Side-chain changes in a nanobody against a Kickxellaceae sulfur carrier

A surface that mixes exposed acids with small nonpolar patches poses a chemical problem: a binder must cover the nonpolar atoms without stripping water from charges it cannot pair. The target, a Kickxellaceae sulfur carrier required for molybdopterin biosynthesis, presented such a surface, formed mostly by helices. All structures and effects on binding described here were computed, and none was measured.

Target sequence: MVSVKVLYFASARDAAKNLEYETVTLSEDTGPRMTSVVDAITRRHPGLAAVLQTAAFSHNQVYCSGDDLEDIQVKDGDEIGIIPPVSGG

Starting nanobody (VHH) sequence: QVQLQESGGGLVQPGGSLRLSCSASGSFPIIFRMGWYRQALGKQRELVANISFFGRIRYIDSVKGRFTISRDNAKNMVYLQMNSLKPEDTAVYFCNALPLGGPSSDPDAQYWGQGTQVTVSS

This is the structural model for those sequences.
């Protein structure tokens, strides 16, 4: 079991029932990655899918893009940020 | 489980156009990458084009400028507009999907349609 803390910012928080964060537990059977985390949270909060299309992400405070998520493995205790763009960009 | 259904194949003359569509159904919130592969008689299946949920697009060189891939994330549809078709484009075209959360090294993490025949012949 791998447990990670997901932080929701801005419109991601709105789409996640106003949670600032939540703990997500993942199976280890395929070596969970950032894509595994995003899949899990979108099953919990389907409204996140639209937010995620333009969001940036962080893994332990290091920014990454959506297309890089499949290459980043997650470990127990990791912290994942969901960071949509702010208006005015 | 993801199920893929292709449509839009057929017989067309050289220089013609076809538009392939693929719909995905099943229990998944996001399909990370959708795309098209093709297999000509006696040849290995090859990538044609793919597009990610986040918008990154890839084409093989032989189709650049002639084929356009697009997707509708809300409907889980992917499209391939094929213009200026040549006899060498003749193949069975397969829709492919990689759902979010499945590792790319797991064979069960990728899904394939049954294929649709495209034939370019005078």
């Amino acid at each position: 079991m791998v447990s990670v803390k997901v932080l929701y910012f801005a419109s991601a928080r709105d789409a996640a029932k106003n949670l600032e964060y939540e703990t997500v537990t993942l199976s280890e059977d395929t070596g969970p990655r950032m894509t595994s985390v995003v899949d899990a949270i979108t099953r919990r909060h389907p409204g996140l899918a639209a937010v995620l299309q333009t969001a940036a992400f962080s893994h332990n405070q290091v920014y990454c893009s959506g297309d890089d998520l499949e290459d980043i493995q997650v470990k127990d205790g990791d912290e994942i940020g969901i960071i949509p763009p702010v208006s005015g960009g | 489980q993801v199920q893929l259904q292709e449509s839009g194949g057929g017989l067309v003359q050289p220089g013609g156009s076809l538009r392939l569509s693929c719909s995905a159904s099943g229990s998944f919130p996001i399909i990370f990458r959708m795309g098209w592969y093709r297999q000509a008689l006696g040849k290995q299946r090859e990538l044609v084009a793919n597009i990610s949920f986040f918008g990154r697009i890839r084409y093989i060189d032989s189709v650049k400028g002639r084929f356009t891939i697009s997707r509708d994330n809300a409907k889980n549809m992917v499209y391939l507009q094929m213009n200026s078709l040549k006899p060498e484009d003749t193949a069975v075209y397969f829709c492919n999907a990689l759902p979010l959360g499945g590792p790319s090294s797991d064979p069960d993490a990728q899904y394939w349609g049954q294929g649709t025949q495209v034939t370019v012949s005078s």

Residues are numbered sequentially along each chain, without an antibody numbering scheme. All changes were made in the binder. Each variant was built from the running best, initially the starting design, and compared with it.

Variant 1. R33K changed a CDR1 arginine that formed a salt bridge with target E70. The variant was expected to be a stronger binder and became the running best. K33 kept the same salt bridge, so the contacts alone did not explain the gain. Lysine's compact charged tip may have fitted beside the carboxylate more easily than arginine's broad one.

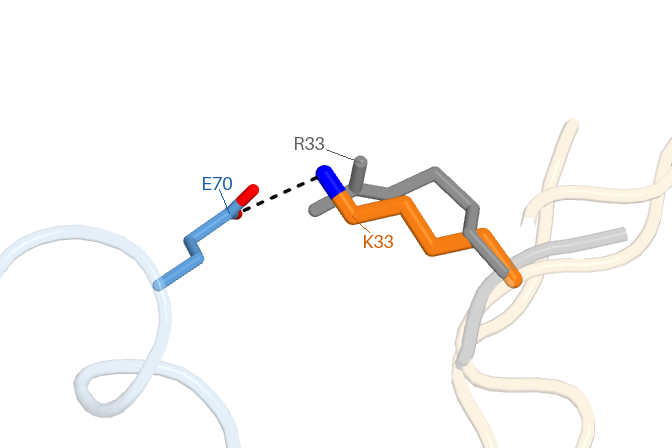
Binder change R33K beside target E70, with the old side chain in gray, the new one in orange and target residues in blue. Each close-up shows one of several predicted models, with close polar atoms joined by dashes; the text follows the consensus of the predictions, so the two can differ.

Variant 2. P29D replaced a CDR1 proline that rested against target T42 and R43. This was predicted to be very harmful and was discarded. No reliable binding pose emerged. Although aspartate could in principle pair with R43, it may also have brought a negative charge too close to target D39.

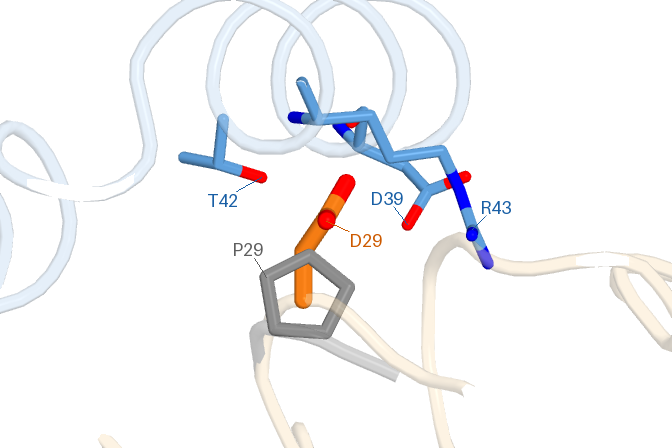
P29D overlaid on the earlier design's pose, with target D39, T42 and R43.

Variant 3. F32L shortened a CDR1 side chain that, in the running best, lay against target E70. The variant was predicted to bind far more weakly, and F32 was retained. The model could not place the binder with confidence. Leucine is nonpolar too, so the loss suggested that the reach or flat face of the ring mattered.

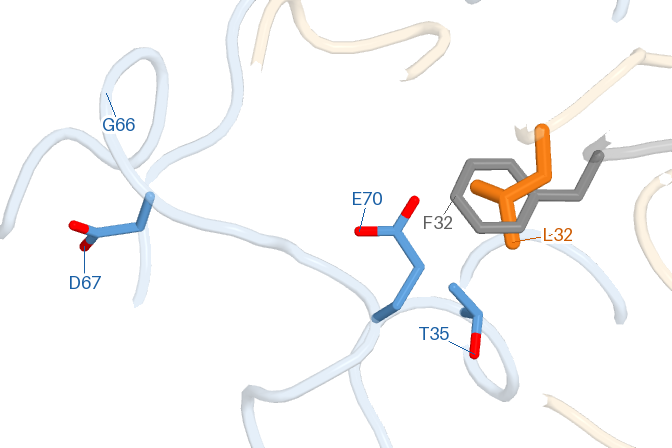
F32L with target T35, G66, D67 and E70.

Variant 4. I30L moved the branch point of a CDR1 side chain that sat against target T42 and A49. The change was expected to reduce affinity sharply and was not kept. L30 only grazed target T42 and L52. Since the two isomers have the same volume, the likely cause was shape: isoleucine, branched next to the backbone, seemed to fill this shallow patch more closely.

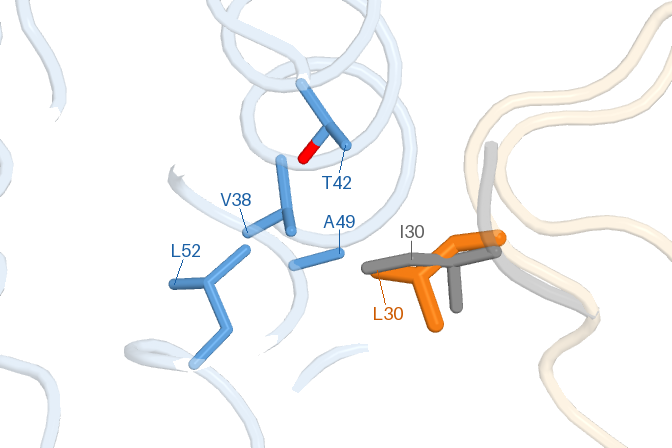
I30L with target V38, T42, A49 and L52.

Variant 5. L100I altered a CDR3 leucine that contacted T35, V38 and D39 along a target helix. It was predicted to be helpful, and the variant, which also carried R33K, became the running best. I100 touched the same residues, leaving the cause uncertain. Branching near the backbone may have steadied the loop or improved its fit against the helix.

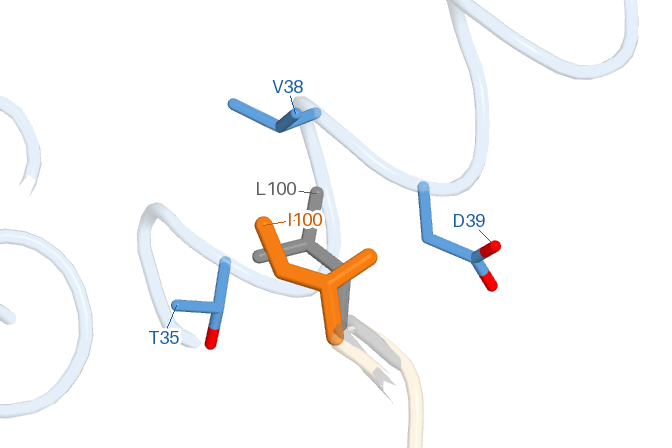
L100I with target T35, V38 and D39.

Variant 6. F32L was tested again, now alongside I100, where the CDR1 ring lay against both D67 and E70 of the target. The variant was expected to be a much weaker binder and was set aside. This time a pose was obtained, in which L32 reached E70 but not D67. The ring probably spanned the nonpolar parts of both acidic residues in a way that leucine could not.

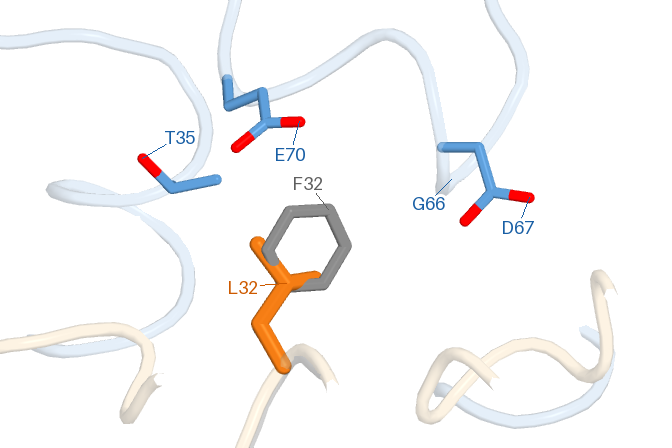
F32L in the I100 background, with target T35, G66, D67 and E70.

Variant 7. I30S put a small polar side chain in place of the CDR1 isoleucine that met target T42 and A49. A large drop in affinity was predicted, so I30 stayed. The binder adopted a different pose, with S30 hydrogen-bonded to target R43. That bond apparently did not make up for the lost nonpolar contact, which may have helped fix the binder's orientation.

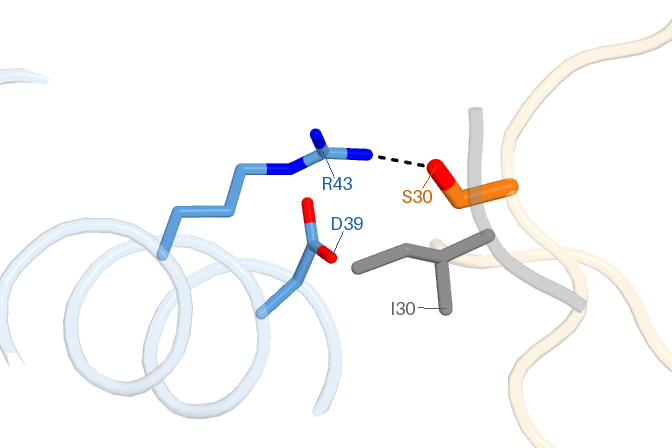
I30S with target D39 and R43, the old binder overlaid on the new pose.

Variant 8. F53Q and G101D were introduced together. F53 in CDR2 covered target A49, L52 and Q53, while G101 in CDR3 only brushed target D39. The pair was expected to hurt severely, and neither change was kept. No dependable pose was found. Glutamine may have covered the nonpolar patch poorly, and aspartate may have been repelled by D39, but the effects could not be separated.

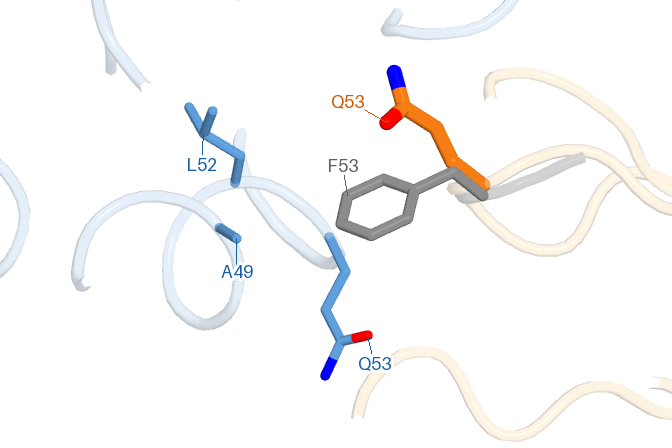
F53Q overlaid on the earlier design's pose, with target A49, L52 and Q53.

Variant 9. P29S was combined with Q110H. P29 in CDR1 rested against target T42 and R43, and Q110 in CDR3 had no persistent contact with the target. The variant was predicted to bind more tightly and became the running best, adding both changes to K33 and I100. S29 remained against T42 and formed a hydrogen bond with target D39, while H110 also lacked a steady contact. Elsewhere in CDR3, binder S104 gained hydrogen bonds to target E70, including one through the backbone. A small neutral hydroxyl plausibly suited D39, but an indirect effect of H110 on CDR3 was also possible, so neither change could be credited alone.

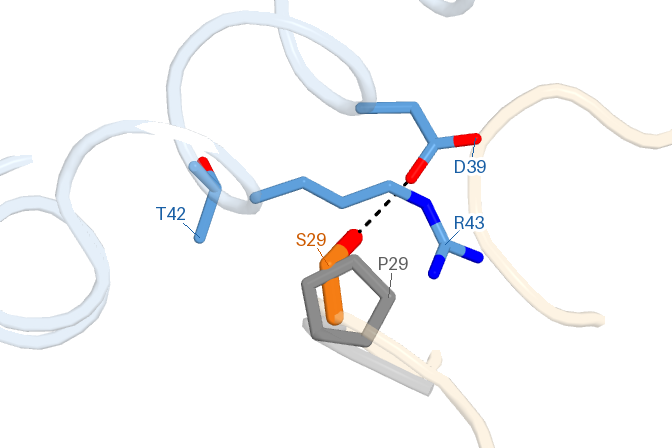
P29S with target D39, T42 and R43.

Variant 10. K33A removed the CDR1 charge that paired with target E70. The change was predicted to be highly harmful and was rejected. The complex no longer settled into a credible pose. Arginine and lysine had both formed the salt bridge, which suggested that this position needed a positive charge with enough reach to meet E70.

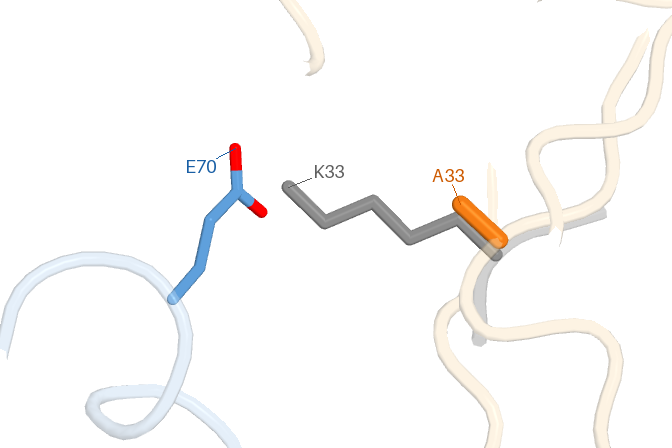
K33A with target E70.

Variant 11. S29W and S104K enlarged two binder serines. S29 in CDR1 was hydrogen-bonded to target D39 and touched T42, and S104 in CDR3 was hydrogen-bonded to target E70. Together they were expected to reduce affinity greatly, and both serines were retained. W29 lay against target T42, R43 and P46, while K104 leaned on E70 and formed a salt bridge with target D71. The serines' hydrogen bonds were gone, as were the contacts of binder F32 with target D67 and binder F53 with target A49, and the salt bridge from binder R56 to D67. One or both larger side chains may have nudged the binder out of its close fit.

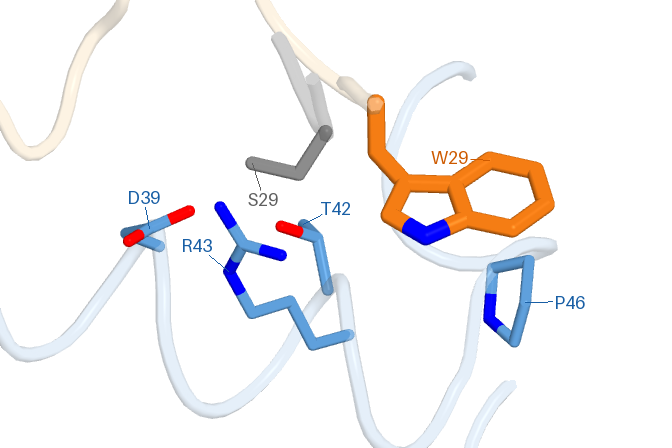
S29W with target D39, T42, R43 and P46.

Variant 12. S52D changed a CDR2 serine that was hydrogen-bonded to target D67. The result was expected to be a far weaker binder, and the running best stood. Its position on the target could not be established. The change probably replaced a hydrogen-bond donor with a carboxylate that repelled D67.

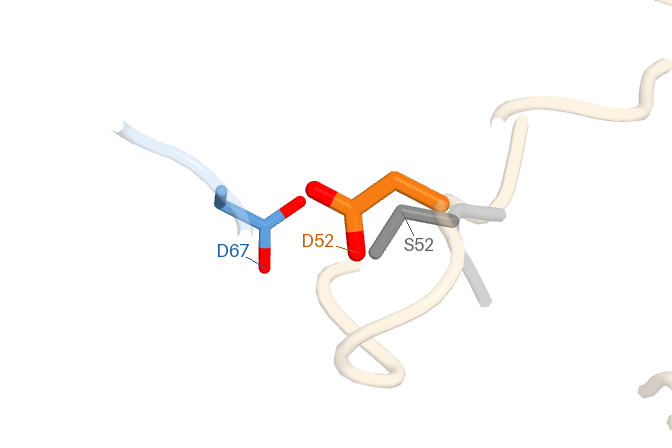
S52D overlaid on the earlier design's pose, with target D67.

Variant 13. F32S exchanged the CDR1 ring lying against target D67 and E70 for a short hydroxyl side chain. This was expected to hurt substantially and was dropped. No convincing pose was obtained. Taken with the leucine variants, the result suggested that a broad contact surface mattered here, even though the target neighbors were charged.

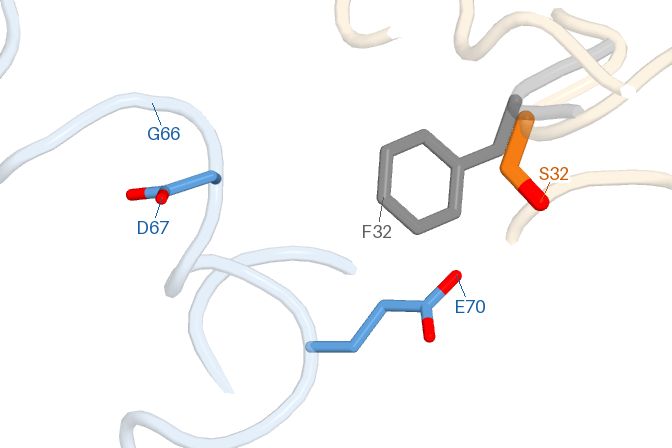
F32S with target G66, D67 and E70.

Variant 14. F28Y was paired with S52R. F28 in CDR1 made only marginal contact with target R43, and S52 in CDR2 was hydrogen-bonded to target D67. Much weaker binding was predicted, and neither change was carried forward. Y28 remained marginal. R52 lay against D67, hydrogen-bonded to its backbone and formed a salt bridge with target E70. Binder F54 gained contact with target L69, and binder R56 gained a backbone hydrogen bond with D67. However, R56 lost its salt bridge to D67, binder F32 lost contact with D67, and binder F53 left target A49. Arginine's bulk may have rearranged the interface despite its complementary charge, although a contribution from F28Y was not excluded.

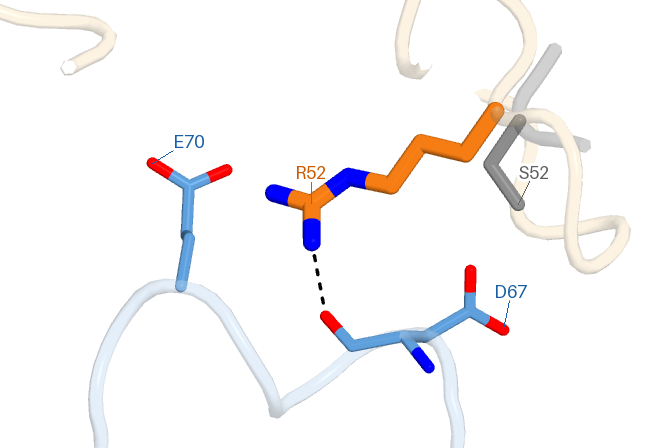
S52R with target D67 and E70.

Variant 15. R56E reversed the charge of a CDR2 arginine that lay against target D67 and formed salt bridges with D67 and D68. The reversal was predicted to be very harmful, so R56 was kept. The model offered no trustworthy pose. Glutamate most likely turned attraction to these adjacent aspartates into repulsion.

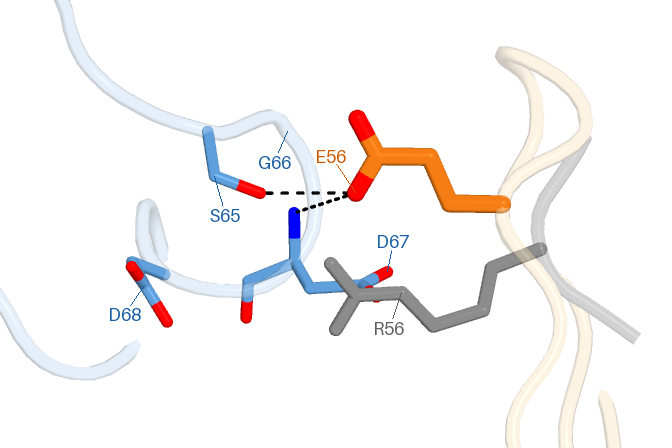
R56E with target S65, G66, D67 and D68.

Variant 16. F54M replaced a CDR2 ring nestled among target Q53, F57, G66 and D67. Affinity was expected to fall steeply, and the change was discarded. The binder could not be positioned reliably. Methionine is hydrophobic but narrow and flexible, and probably failed to reproduce the ring's fit against F57 and the exposed backbone at G66.

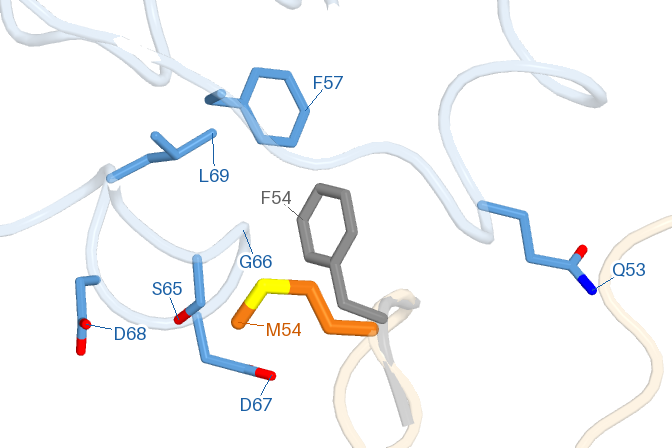
F54M overlaid on the earlier design's pose, with target Q53, F57, S65, G66, D67, D68 and L69.

Variant 17. F54S was tested with G101T. F54 in CDR2 contacted target Q53, F57, G66 and D67, while G101 in CDR3 lightly touched target T35 and S36. The variant was predicted to bind much more weakly and was not adopted. It yielded no well-defined pose. Serine probably left the ring's space unfilled, consistent with the methionine result, but threonine could also have crowded the target helix or strained CDR3.

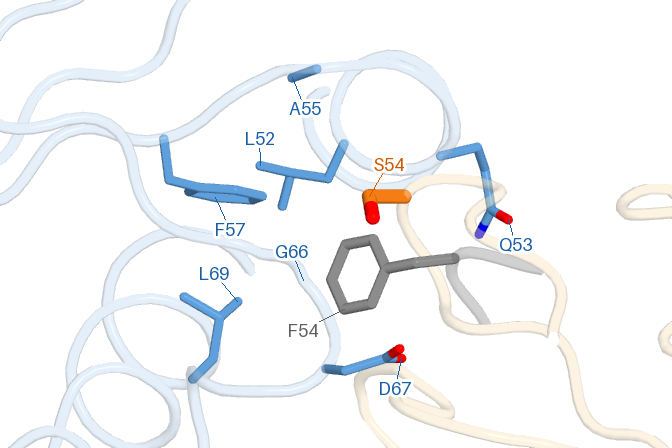
F54S with target L52, Q53, A55, F57, G66, D67 and L69.

Variant 18. F54Y added a hydroxyl to the CDR2 ring that met target Q53, F57, G66 and D67. This was expected to give a much weaker binder, and F54 remained. Y54 kept contact with F57, G66 and D67 but not Q53, and neighboring binder F53 lost contact with target A49. An aromatic ring was thus apparently insufficient: the hydroxyl may have lacked room or a partner, shifting the loop.

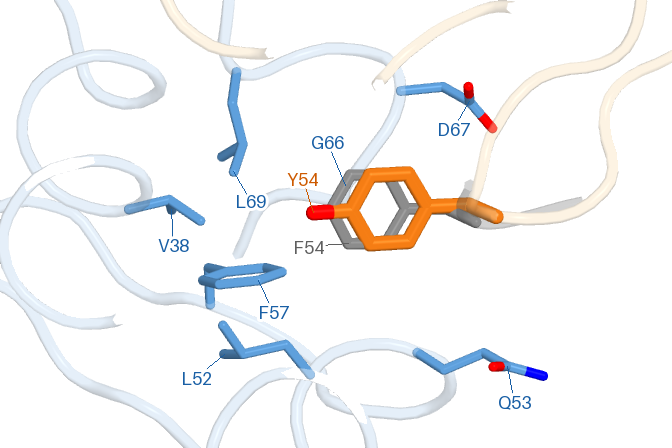
F54Y with target V38, L52, Q53, F57, G66, D67 and L69.

The best design overall was variant 9, carrying P29S, R33K, L100I and Q110H. It was predicted to bind far more tightly than the starting design, and its interface was modelled with confidence.

Final nanobody sequence: QVQLQESGGGLVQPGGSLRLSCSASGSFSIIFKMGWYRQALGKQRELVANISFFGRIRYIDSVKGRFTISRDNAKNMVYLQMNSLKPEDTAVYFCNALPIGGPSSDPDAHYWGQGTQVTVSS

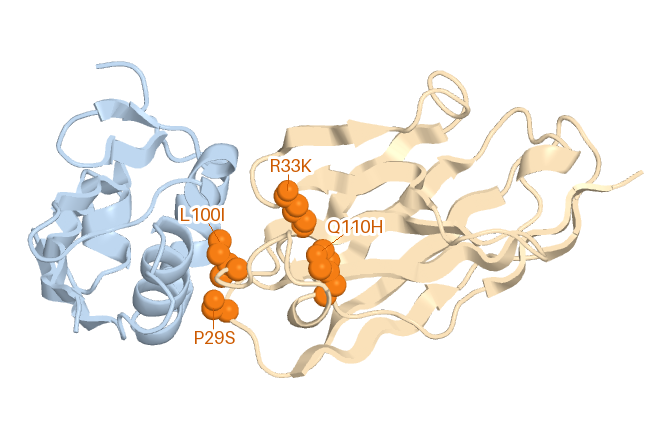
The final complex, with the target in pale blue, the binder in pale orange and side chains that differ from the start as orange spheres.

For this target, the predictions favored a binder that paired the acidic residues with positive charges and small hydrogen-bond donors. Binder position 33 called for a cation facing target E70, preferably lysine, and R56 served target D67 and D68. Serines at binder positions 52, 29 and 104 bonded to target D67, D39 and E70, respectively, although S29 was introduced only together with H110. Binder framework residue N73 hydrogen-bonded to target Q53 but was never varied.

The predictions also favored closely fitted nonpolar side chains: isoleucine at binder position 30 against target T42 and A49, isoleucine at 100 against target T35, V38 and D39, and phenylalanine at 32 and 54 around target D67, with F54 also meeting target F57. Binder F53 covered target A49, L52 and Q53, though it was changed only as part of a pair. They disfavored acids at binder positions 29, 52 and 56, loss of the charge at 33, and even conservative substitutes at 30, 32 and 54. Bulky side chains in place of the interface serines, tested only in pairs, also fared poorly, with new salt bridges failing to compensate when existing contacts were lost.